User: The target is a bacterial (S)-ureidoglycine aminohydrolase cupin domain-containing protein.

Target sequence: MSAADTVQMLTEDPNRAVTPTLSDYDAHSEGWSETEFQVETGPSTVAGRWVGEPGWVEFDSWPYREFCVIVSGRVAVESSDGTQRFEYGPGDAFTIPQGFSGRWVTLEPTRKVFIGVTE

Starting minibinder: SMTPQELLEFLRSIVKDAIAAYKRGATPGDVERLRARLRLAKREAEETRQAVAPFDRFQRAVMRLIARAEKKIQDAADQ

Here is the predicted structure of the unmutated complex.
């Protein structure tokens, strides 16, 4: 029975920890530190937890629609065209659209829940 | 079929080569060869996902690199 067939809690399980490769971002702050704990997956879906330290990354054409809920900390999302900047704190839920280009800023040590979906 | 790590490196090589092609001024032939490699990588990604039980912890990285390769190849085509 695969993980997709069971009810699962999204936890910071060290057996599911992944540290993204920094050079896979278009740019990043010095010392960028993050960990993803991917628990639920499917052919077009990922879900899990994320932990990050203050800093930022830039990305171009984000690969999926990402639903985020901030558990603790504070982040900002900035569009690359400079027209959008929003801050989110504990309890806030938001989406990053598929194809979005911009910057993710971790303002404080942050934990979030995420779900990414492609068409 | 590729291991997840081999697939990530294959995708990274496509991104690197697409960026380089953009910088040199890609020919239509360069773009078509990059697109062919990306189509192969996408097939390998689906096969690897089906064959490897713990692959799911790499899926976010694979999805990100496919999208990044697509963007960089398109940039090279558009110049």
């Amino acid at each position: 029975m695969s993980a997709a067939d069971t009810v699962q809690m999204l936890t910071e399980d060290p057996n599911r920890a992944v540290t993204p490769t920094l050079s896979d971002y278009d740019a990043h702050s010095e010392g960028w530190s993050e960990t993803e704990f991917q628990v639920e997956t499917g052919p077009s879906t990922v879900a899990g937890r994320w932990v990050g330290e203050p800093g930022w990354v830039e990305f171009d054409s984000w690969p999926y629609r990402e639903f985020c809920v901030i558990v603790s900390g504070r982040v900002a999302v900035e569009s690359s065209d400079g027209t959008q900047r929003f801050e989110y704190g504990p309890g806030d839920a938001f989406t990053i659209p598929q194809g979005f280009s911009g910057r993710w800023v971790t303002l404080e040590p942050t934990r979030k829940v995420f779900i990414g979906v492609t068409e | 079929s590729m291991t997840p790590q081999e697939l990530l490196e294959f995708l990274r090589s496509i991104v690197k080569d697409a960026i380089a092609a953009y910088k040199r001024g890609a020919t239509p032939g360069d773009v078509e060869r990059l697109r062919a490699r990306l189509r192969l990588a996408k097939r390998e990604a689906e096969e690897t996902r089906q064959a490897v039980a713990p692959f799911d912890r790499f899926q976010r990285a694979v999805m990100r690199l496919i999208a990044r390769a697509e963007k960089k190849i398109q940039d090279a085509a558009d110049q």

Reply: All structures here, and all calls of stronger, weaker or unchanged binding, are computed rather than measured.

User: Does the p.Arg12Lys mutant, in the binder's helix 1, lose affinity for the target?

Reply: The starting binder cannot be placed reliably on the target, so none of its residues has known contacts. Yes, predicted affinity is lost. The mutant cannot be placed either, but positive charge alone seems insufficient here.

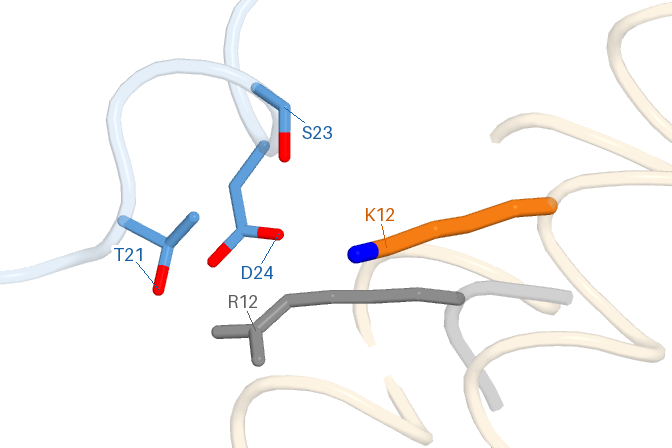
Substitution p.Arg12Lys, with the old side chain gray, the new one orange, and target Thr21, Ser23 and Asp24 blue. These views use one predicted model apiece and draw its polar contacts as dashes; the text counts only contacts that most of the models share.

User: Does p.Arg12Pro/p.Arg68Lys, in helices 1 and 3, compromise binding relative to the start?

Reply: Yes, modelled binding suffers, and the start remains the working design. Contacts are unresolved. Proline may distort helix 1, though either substitution could be responsible.

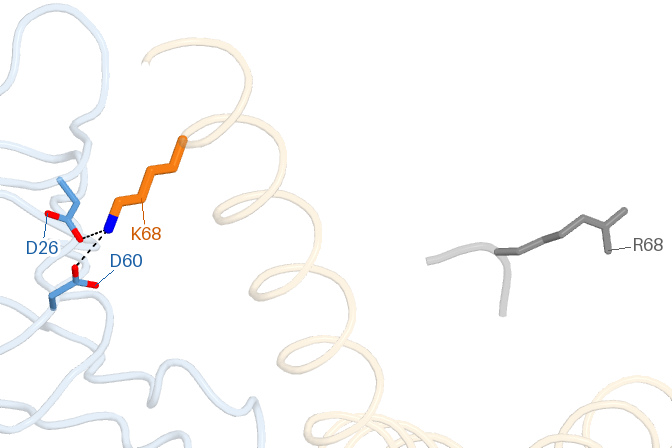
Substitution p.Arg68Lys near target Asp26 and Asp60, with the old binder overlaid on the new pose.

User: What consequence does p.Arg49Ile/p.Arg57His, in helix 2 and the following loop, have for binding?

Reply: Essentially none is predicted, so neither is kept. The binder does take a defined position, with its His57 against target Val18 and its Ile49 lacking a consistent partner.

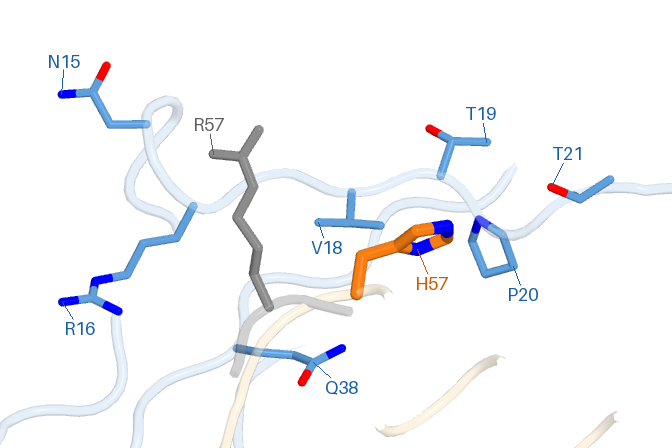
Substitution p.Arg57His near target Asn15, Arg16, Val18 and Gln38.

User: What verdict would you give p.Arg12Ile/p.Met63Val, in helices 1 and 3?

Reply: Unfavourable; predicted binding goes down. No dependable contacts explain it, and the effects of these two beta-branched residues cannot be separated.

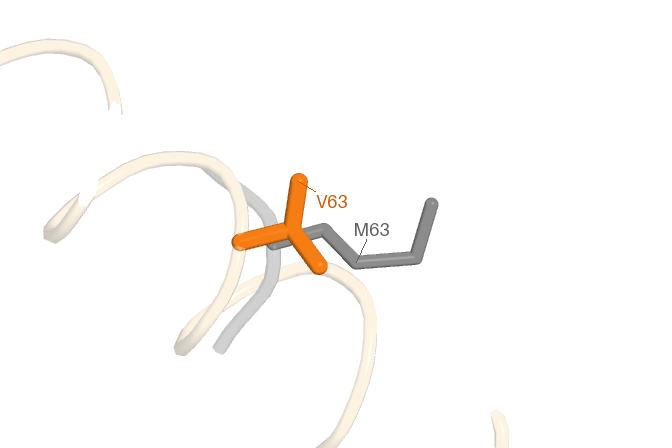
Substitution p.Met63Val, with the old binder overlaid on the new pose and no target residue close enough to draw.

User: Does p.Arg64Glu/p.Lys71Ala, in helix 3, leave affinity intact?

Reply: No, computed affinity drops. The pose is uncertain, but reversing one positive charge and removing another may suit the target poorly.

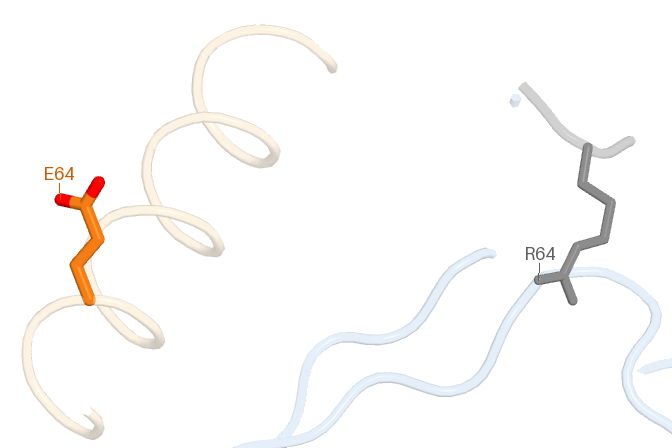
Substitution p.Arg64Glu, with the old binder overlaid on the new pose and no target residue within drawing range.

User: Does the p.Arg12Asn mutant lose affinity?

Reply: Yes, a loss is predicted, again with no clear pose. A short, neutral amide apparently cannot replace arginine's long, charged side chain.

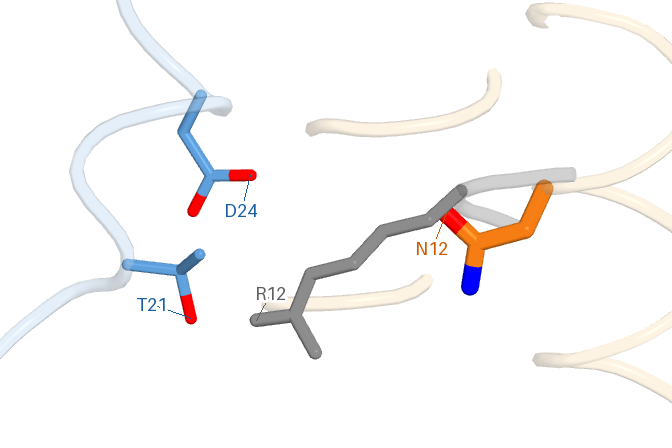
Substitution p.Arg12Asn near target Thr21 and Asp24.

User: Does p.Leu65Gly/p.Arg68Tyr, in helix 3, compromise binding relative to the working design?

Reply: Yes, it is expected to. Glycine may loosen the helix and tyrosine removes a charge, but no trustworthy contacts show which matters.

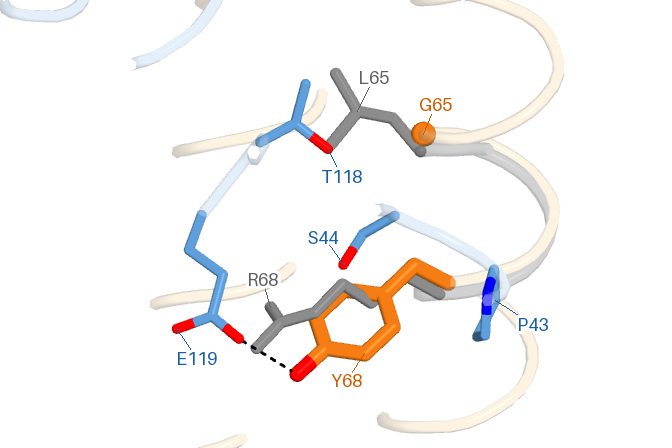
Substitutions p.Leu65Gly/p.Arg68Tyr near target Pro43, Ser44, Thr118 and Glu119, with the old binder overlaid on the new pose.

User: What consequence does p.Arg68Thr have by itself?

Reply: Predicted binding becomes weaker. Placement stays unsettled, though arginine's reach and charge may both count here.

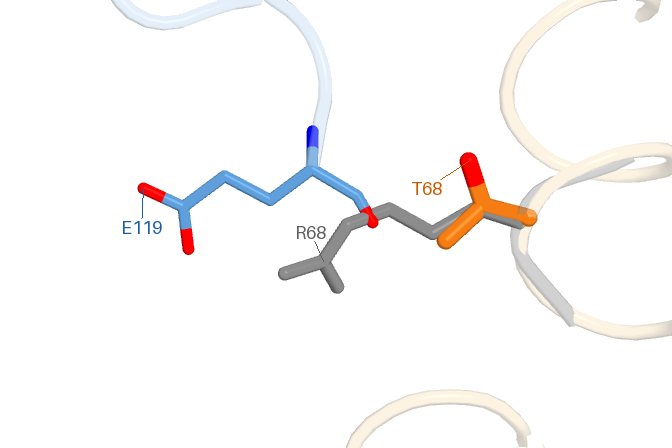
Substitution p.Arg68Thr near target Glu119, with the old binder overlaid on the new pose.

User: What verdict would you give p.Leu65His?

Reply: Unfavourable; modelled binding goes down. There are no reliable contacts to interpret, but histidine may pack less well than the nonpolar leucine.

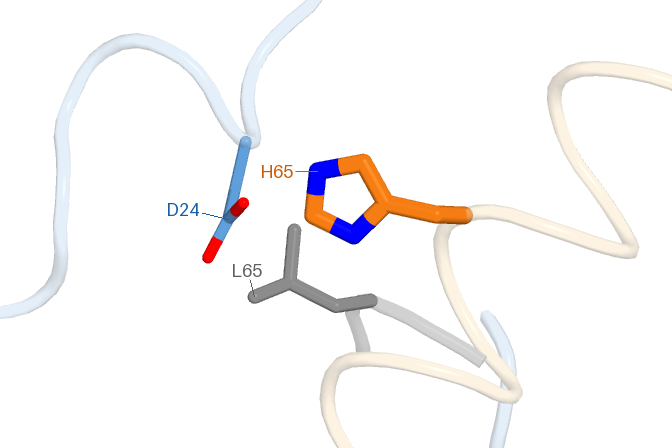
Substitution p.Leu65His near target Asp24.

User: Does p.Phe58Asp/p.Met63Phe, in the loop and helix 3, leave affinity intact?

Reply: Predicted affinity actually increases, and this becomes the working design. It has a well-defined pose, with binder Phe63 against target Ser44, Thr45, Val46, Pro63, Tyr64 and Thr118, while binder Asp58 grazes target Gln38. Covering that patch may help, as may a more polar loop; neither substitution can be credited alone.

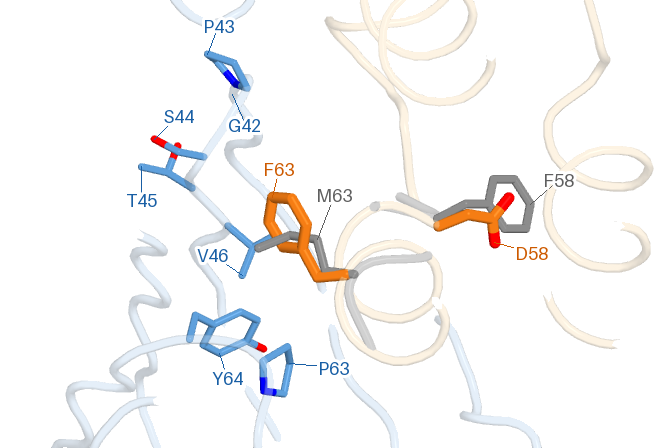
Substitutions p.Phe58Asp/p.Met63Phe near target Ser44, Thr45, Val46, Pro63 and Tyr64.

User: Does the p.Arg60Lys/p.Lys71Thr mutant, in helix 3, lose affinity?

Reply: Binder Arg60 forms salt bridges with target Glu36 and Glu66, hydrogen-bonds to target Gln38 and Tyr64, and lies against target Phe114. Binder Lys71 pairs with target Asp60. Yes, predicted affinity falls sharply, and the pose becomes uncertain. Lysine probably cannot sustain arginine's network, and threonine cannot form a salt bridge; either could account for the loss.

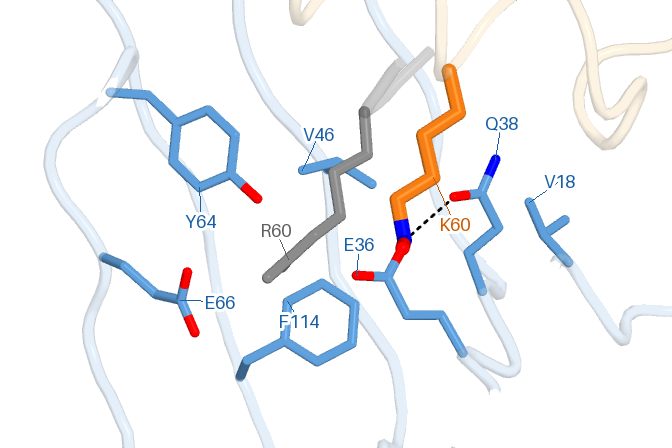
Substitution p.Arg60Lys near target Glu36, Gln38, Tyr64, Glu66 and Phe114.

User: Does p.Arg57Lys/p.Asp58Ile, in the loop, compromise binding?

Reply: Binder Arg57 rests on target Val18 and makes a backbone hydrogen bond to target Gln38, which binder Asp58 skims. No, predicted binding roughly matches the working design, which stays. Binder Lys57 meets target Arg16 and Val18 and hydrogen-bonds to the backbone of target Asn15; binder Ile58 makes no lasting contact. Binder Asp56 gains a salt bridge to target Arg16, and binder Arg68 a hydrogen bond to the backbone of target Ser23. The loop seems able to trade contacts.

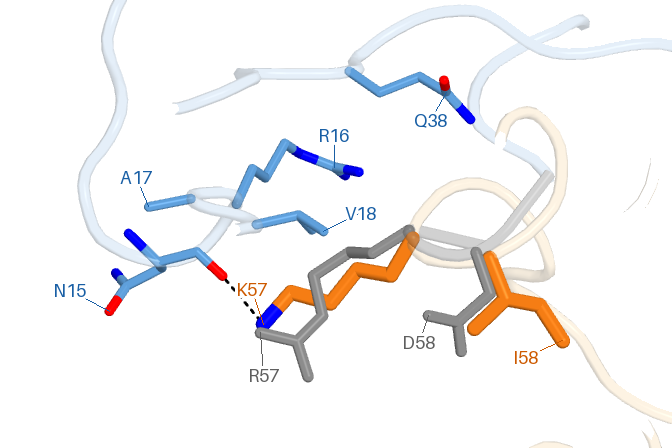
Substitutions p.Arg57Lys/p.Asp58Ile near target Asn15, Arg16, Val18 and Gln38.

User: What consequence does p.Pro54Phe, also in the loop, have?

Reply: Binder Pro54 only brushes target Ala3. Modelled binding becomes much weaker, with no dependable pose. So slight a contact hardly explains this; proline may hold the loop in shape, or phenylalanine may be too bulky.

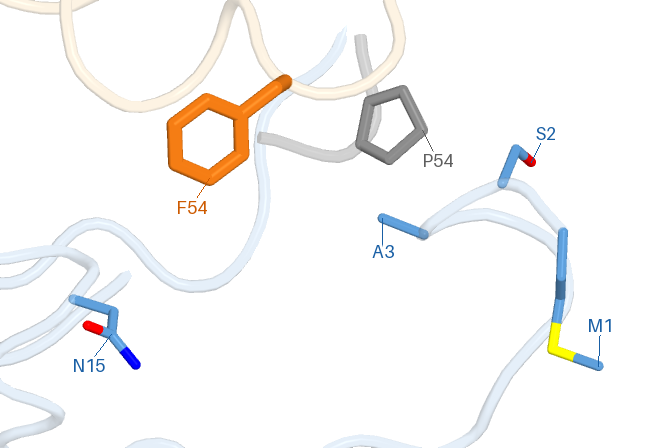
Substitution p.Pro54Phe overlaid on the earlier pose, near target Met1, Ser2, Ala3 and Asn15.

User: What verdict would you give p.Arg49His/p.Gln59Val, in helices 2 and 3?

Reply: Binder Arg49 lies against target Gly42 and Pro43. Binder Gln59 touches target Thr41 and Val46 and hydrogen-bonds to the backbone of target Gly42. Strongly unfavourable; predicted binding goes far down and placement becomes unclear. Valine's side chain cannot hydrogen-bond, and replacing binder Arg49 is tolerated in the earlier pair, so suspicion falls on position 59, without proof.

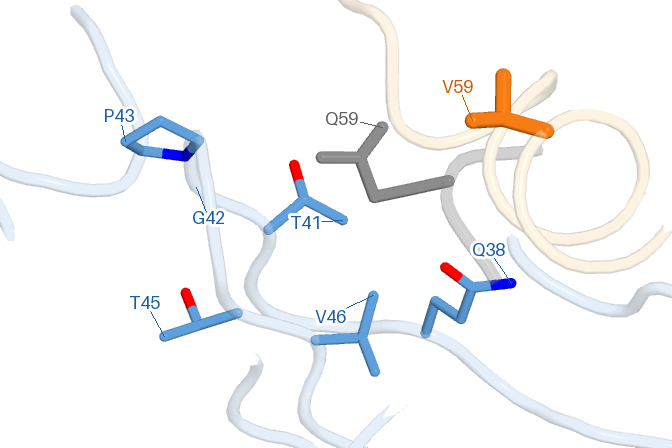
Substitution p.Gln59Val overlaid on the earlier pose, near target Gln38, Thr41, Gly42 and Val46.

User: Does p.Arg12Tyr leave affinity intact?

Reply: In the working design, binder Arg12 hydrogen-bonds to target Thr21 and forms a salt bridge with target Asp24. No, expected affinity drops steeply, leaving no clear pose. Arginine's guanidinium group probably engages both partners in a way tyrosine, lysine and asparagine cannot.

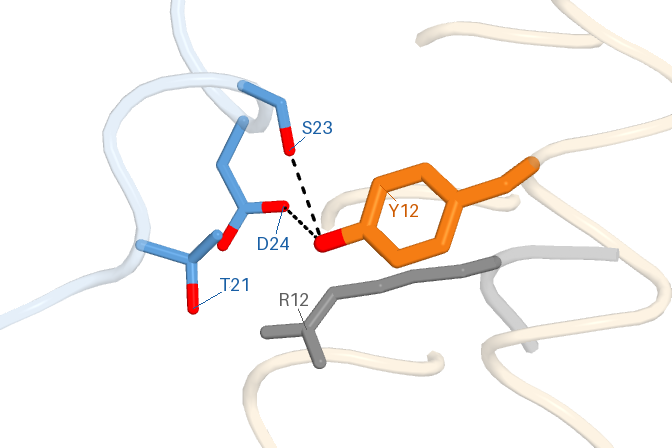
Substitution p.Arg12Tyr near target Thr21, Ser23 and Asp24.

User: Does the p.Arg64Lys mutant lose affinity?

Reply: Binder Arg64 nestles against target Tyr25, Trp62 and Pro63. Yes, the predicted loss is large, and the new contacts are unresolved. Since the charge is retained, arginine's length and flat end likely matter among these rings.

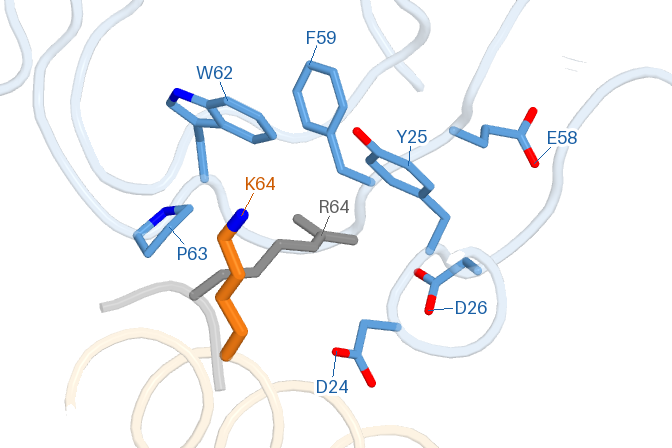
Substitution p.Arg64Lys near target Tyr25, Phe59, Trp62 and Pro63.

User: Does p.Ala67Met, in helix 3, compromise binding?

Reply: Binder Ala67 sits against target Pro63. Yes, computed binding suffers badly, and the mutant has no reliable placement. Methionine probably needs more room than this close approach allows.

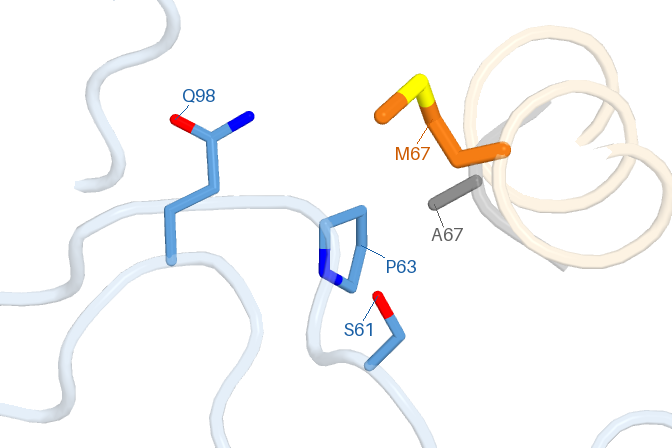
Substitution p.Ala67Met near target Ser61, Pro63 and Gln98.

User: What consequence does p.Phe63Val have?

Reply: Binder Phe63 covers target Ser44 to Val46, Pro63, Tyr64 and Thr118. Predicted binding becomes stronger, and valine joins the working design. Binder Val63 touches only target Pro63 and Tyr64. Binder Arg60 gains packing with target Val46 but loses it with target Glu36, and binder Gln59 leaves target Thr41 and Val46. A compact side chain may let the helix seat better. The earlier loss with valine here may reflect the accompanying p.Arg12Ile or the different loop.

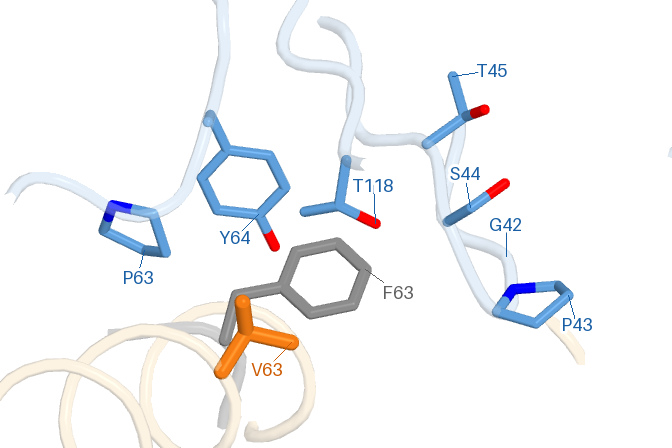
Substitution p.Phe63Val near target Ser44, Thr45, Pro63, Tyr64 and Thr118.

User: What verdict would you give p.Phe55Glu, in the loop?

Reply: Binder Phe55 leans on target Ala3 and Arg16. Highly favourable; predicted binding goes far up, and the substitution is kept. Binder Glu55 only just reaches target Asn15 and Arg16. However, binder Arg49 and Arg57 gain salt bridges to target Glu40, and binder Asp58 settles against target Val18. Binder Val63 leaves target Pro63, and binder Arg64 leaves target Tyr25 and Trp62. The benefit is probably indirect, through a repositioned loop.

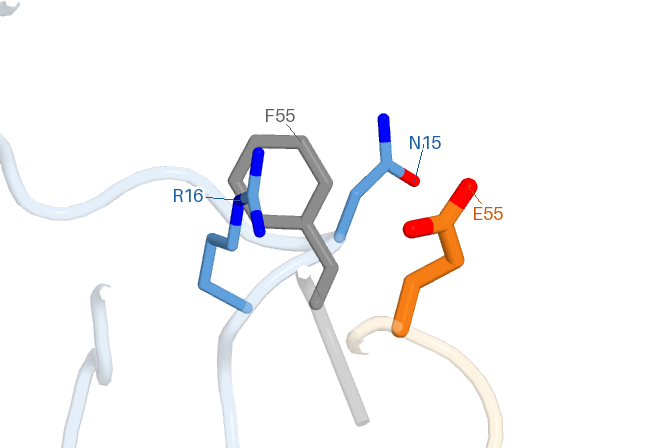
Substitution p.Phe55Glu near target Asn15 and Arg16, with the old binder overlaid on the new pose.

User: Which design ranks best overall?

Reply: The one carrying p.Phe55Glu/p.Phe58Asp/p.Met63Val, predicted to bind far better than the start: SMTPQELLEFLRSIVKDAIAAYKRGATPGDVERLRARLRLAKREAEETRQAVAPEDRDQRAVVRLIARAEKKIQDAADQ

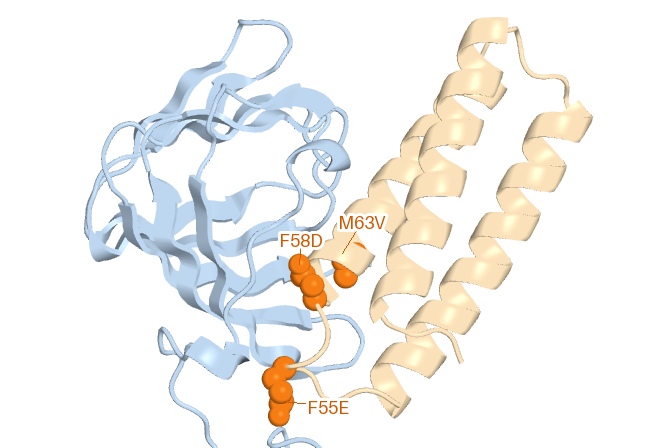
The whole final complex, with the target pale blue, the binder pale orange and side chains differing from the start as orange spheres.

User: What does this target want from a binder?

Reply: The predictions favour positive side chains, especially arginines, facing its acidic residues. Helix 3 carries most of the interface: binder Arg60 pairs with target Glu36 and Glu66, binder Arg68 with target Asp26, and binder Lys72 with target Asp26 and Asp60. Binder Arg64 reaches target Glu36 while lying against target Phe59, Pro63 and Tyr64. Elsewhere, binder Arg12 holds target Thr21 and Asp24, and binder Arg49 and Arg57 share target Glu40.

They also favour compact nonpolar residues at binder positions 63 and 67, against target Tyr64 and Pro63 respectively. The binder fares best with Leu65, probably Gln59, and a loop containing Pro54 and Glu55. Avoid bulk at binder position 67, phenylalanine at 54 or 55, and replacing the arginines at 12, 64, 68 and probably 60. At 12 and 64, even lysine is predicted to weaken binding.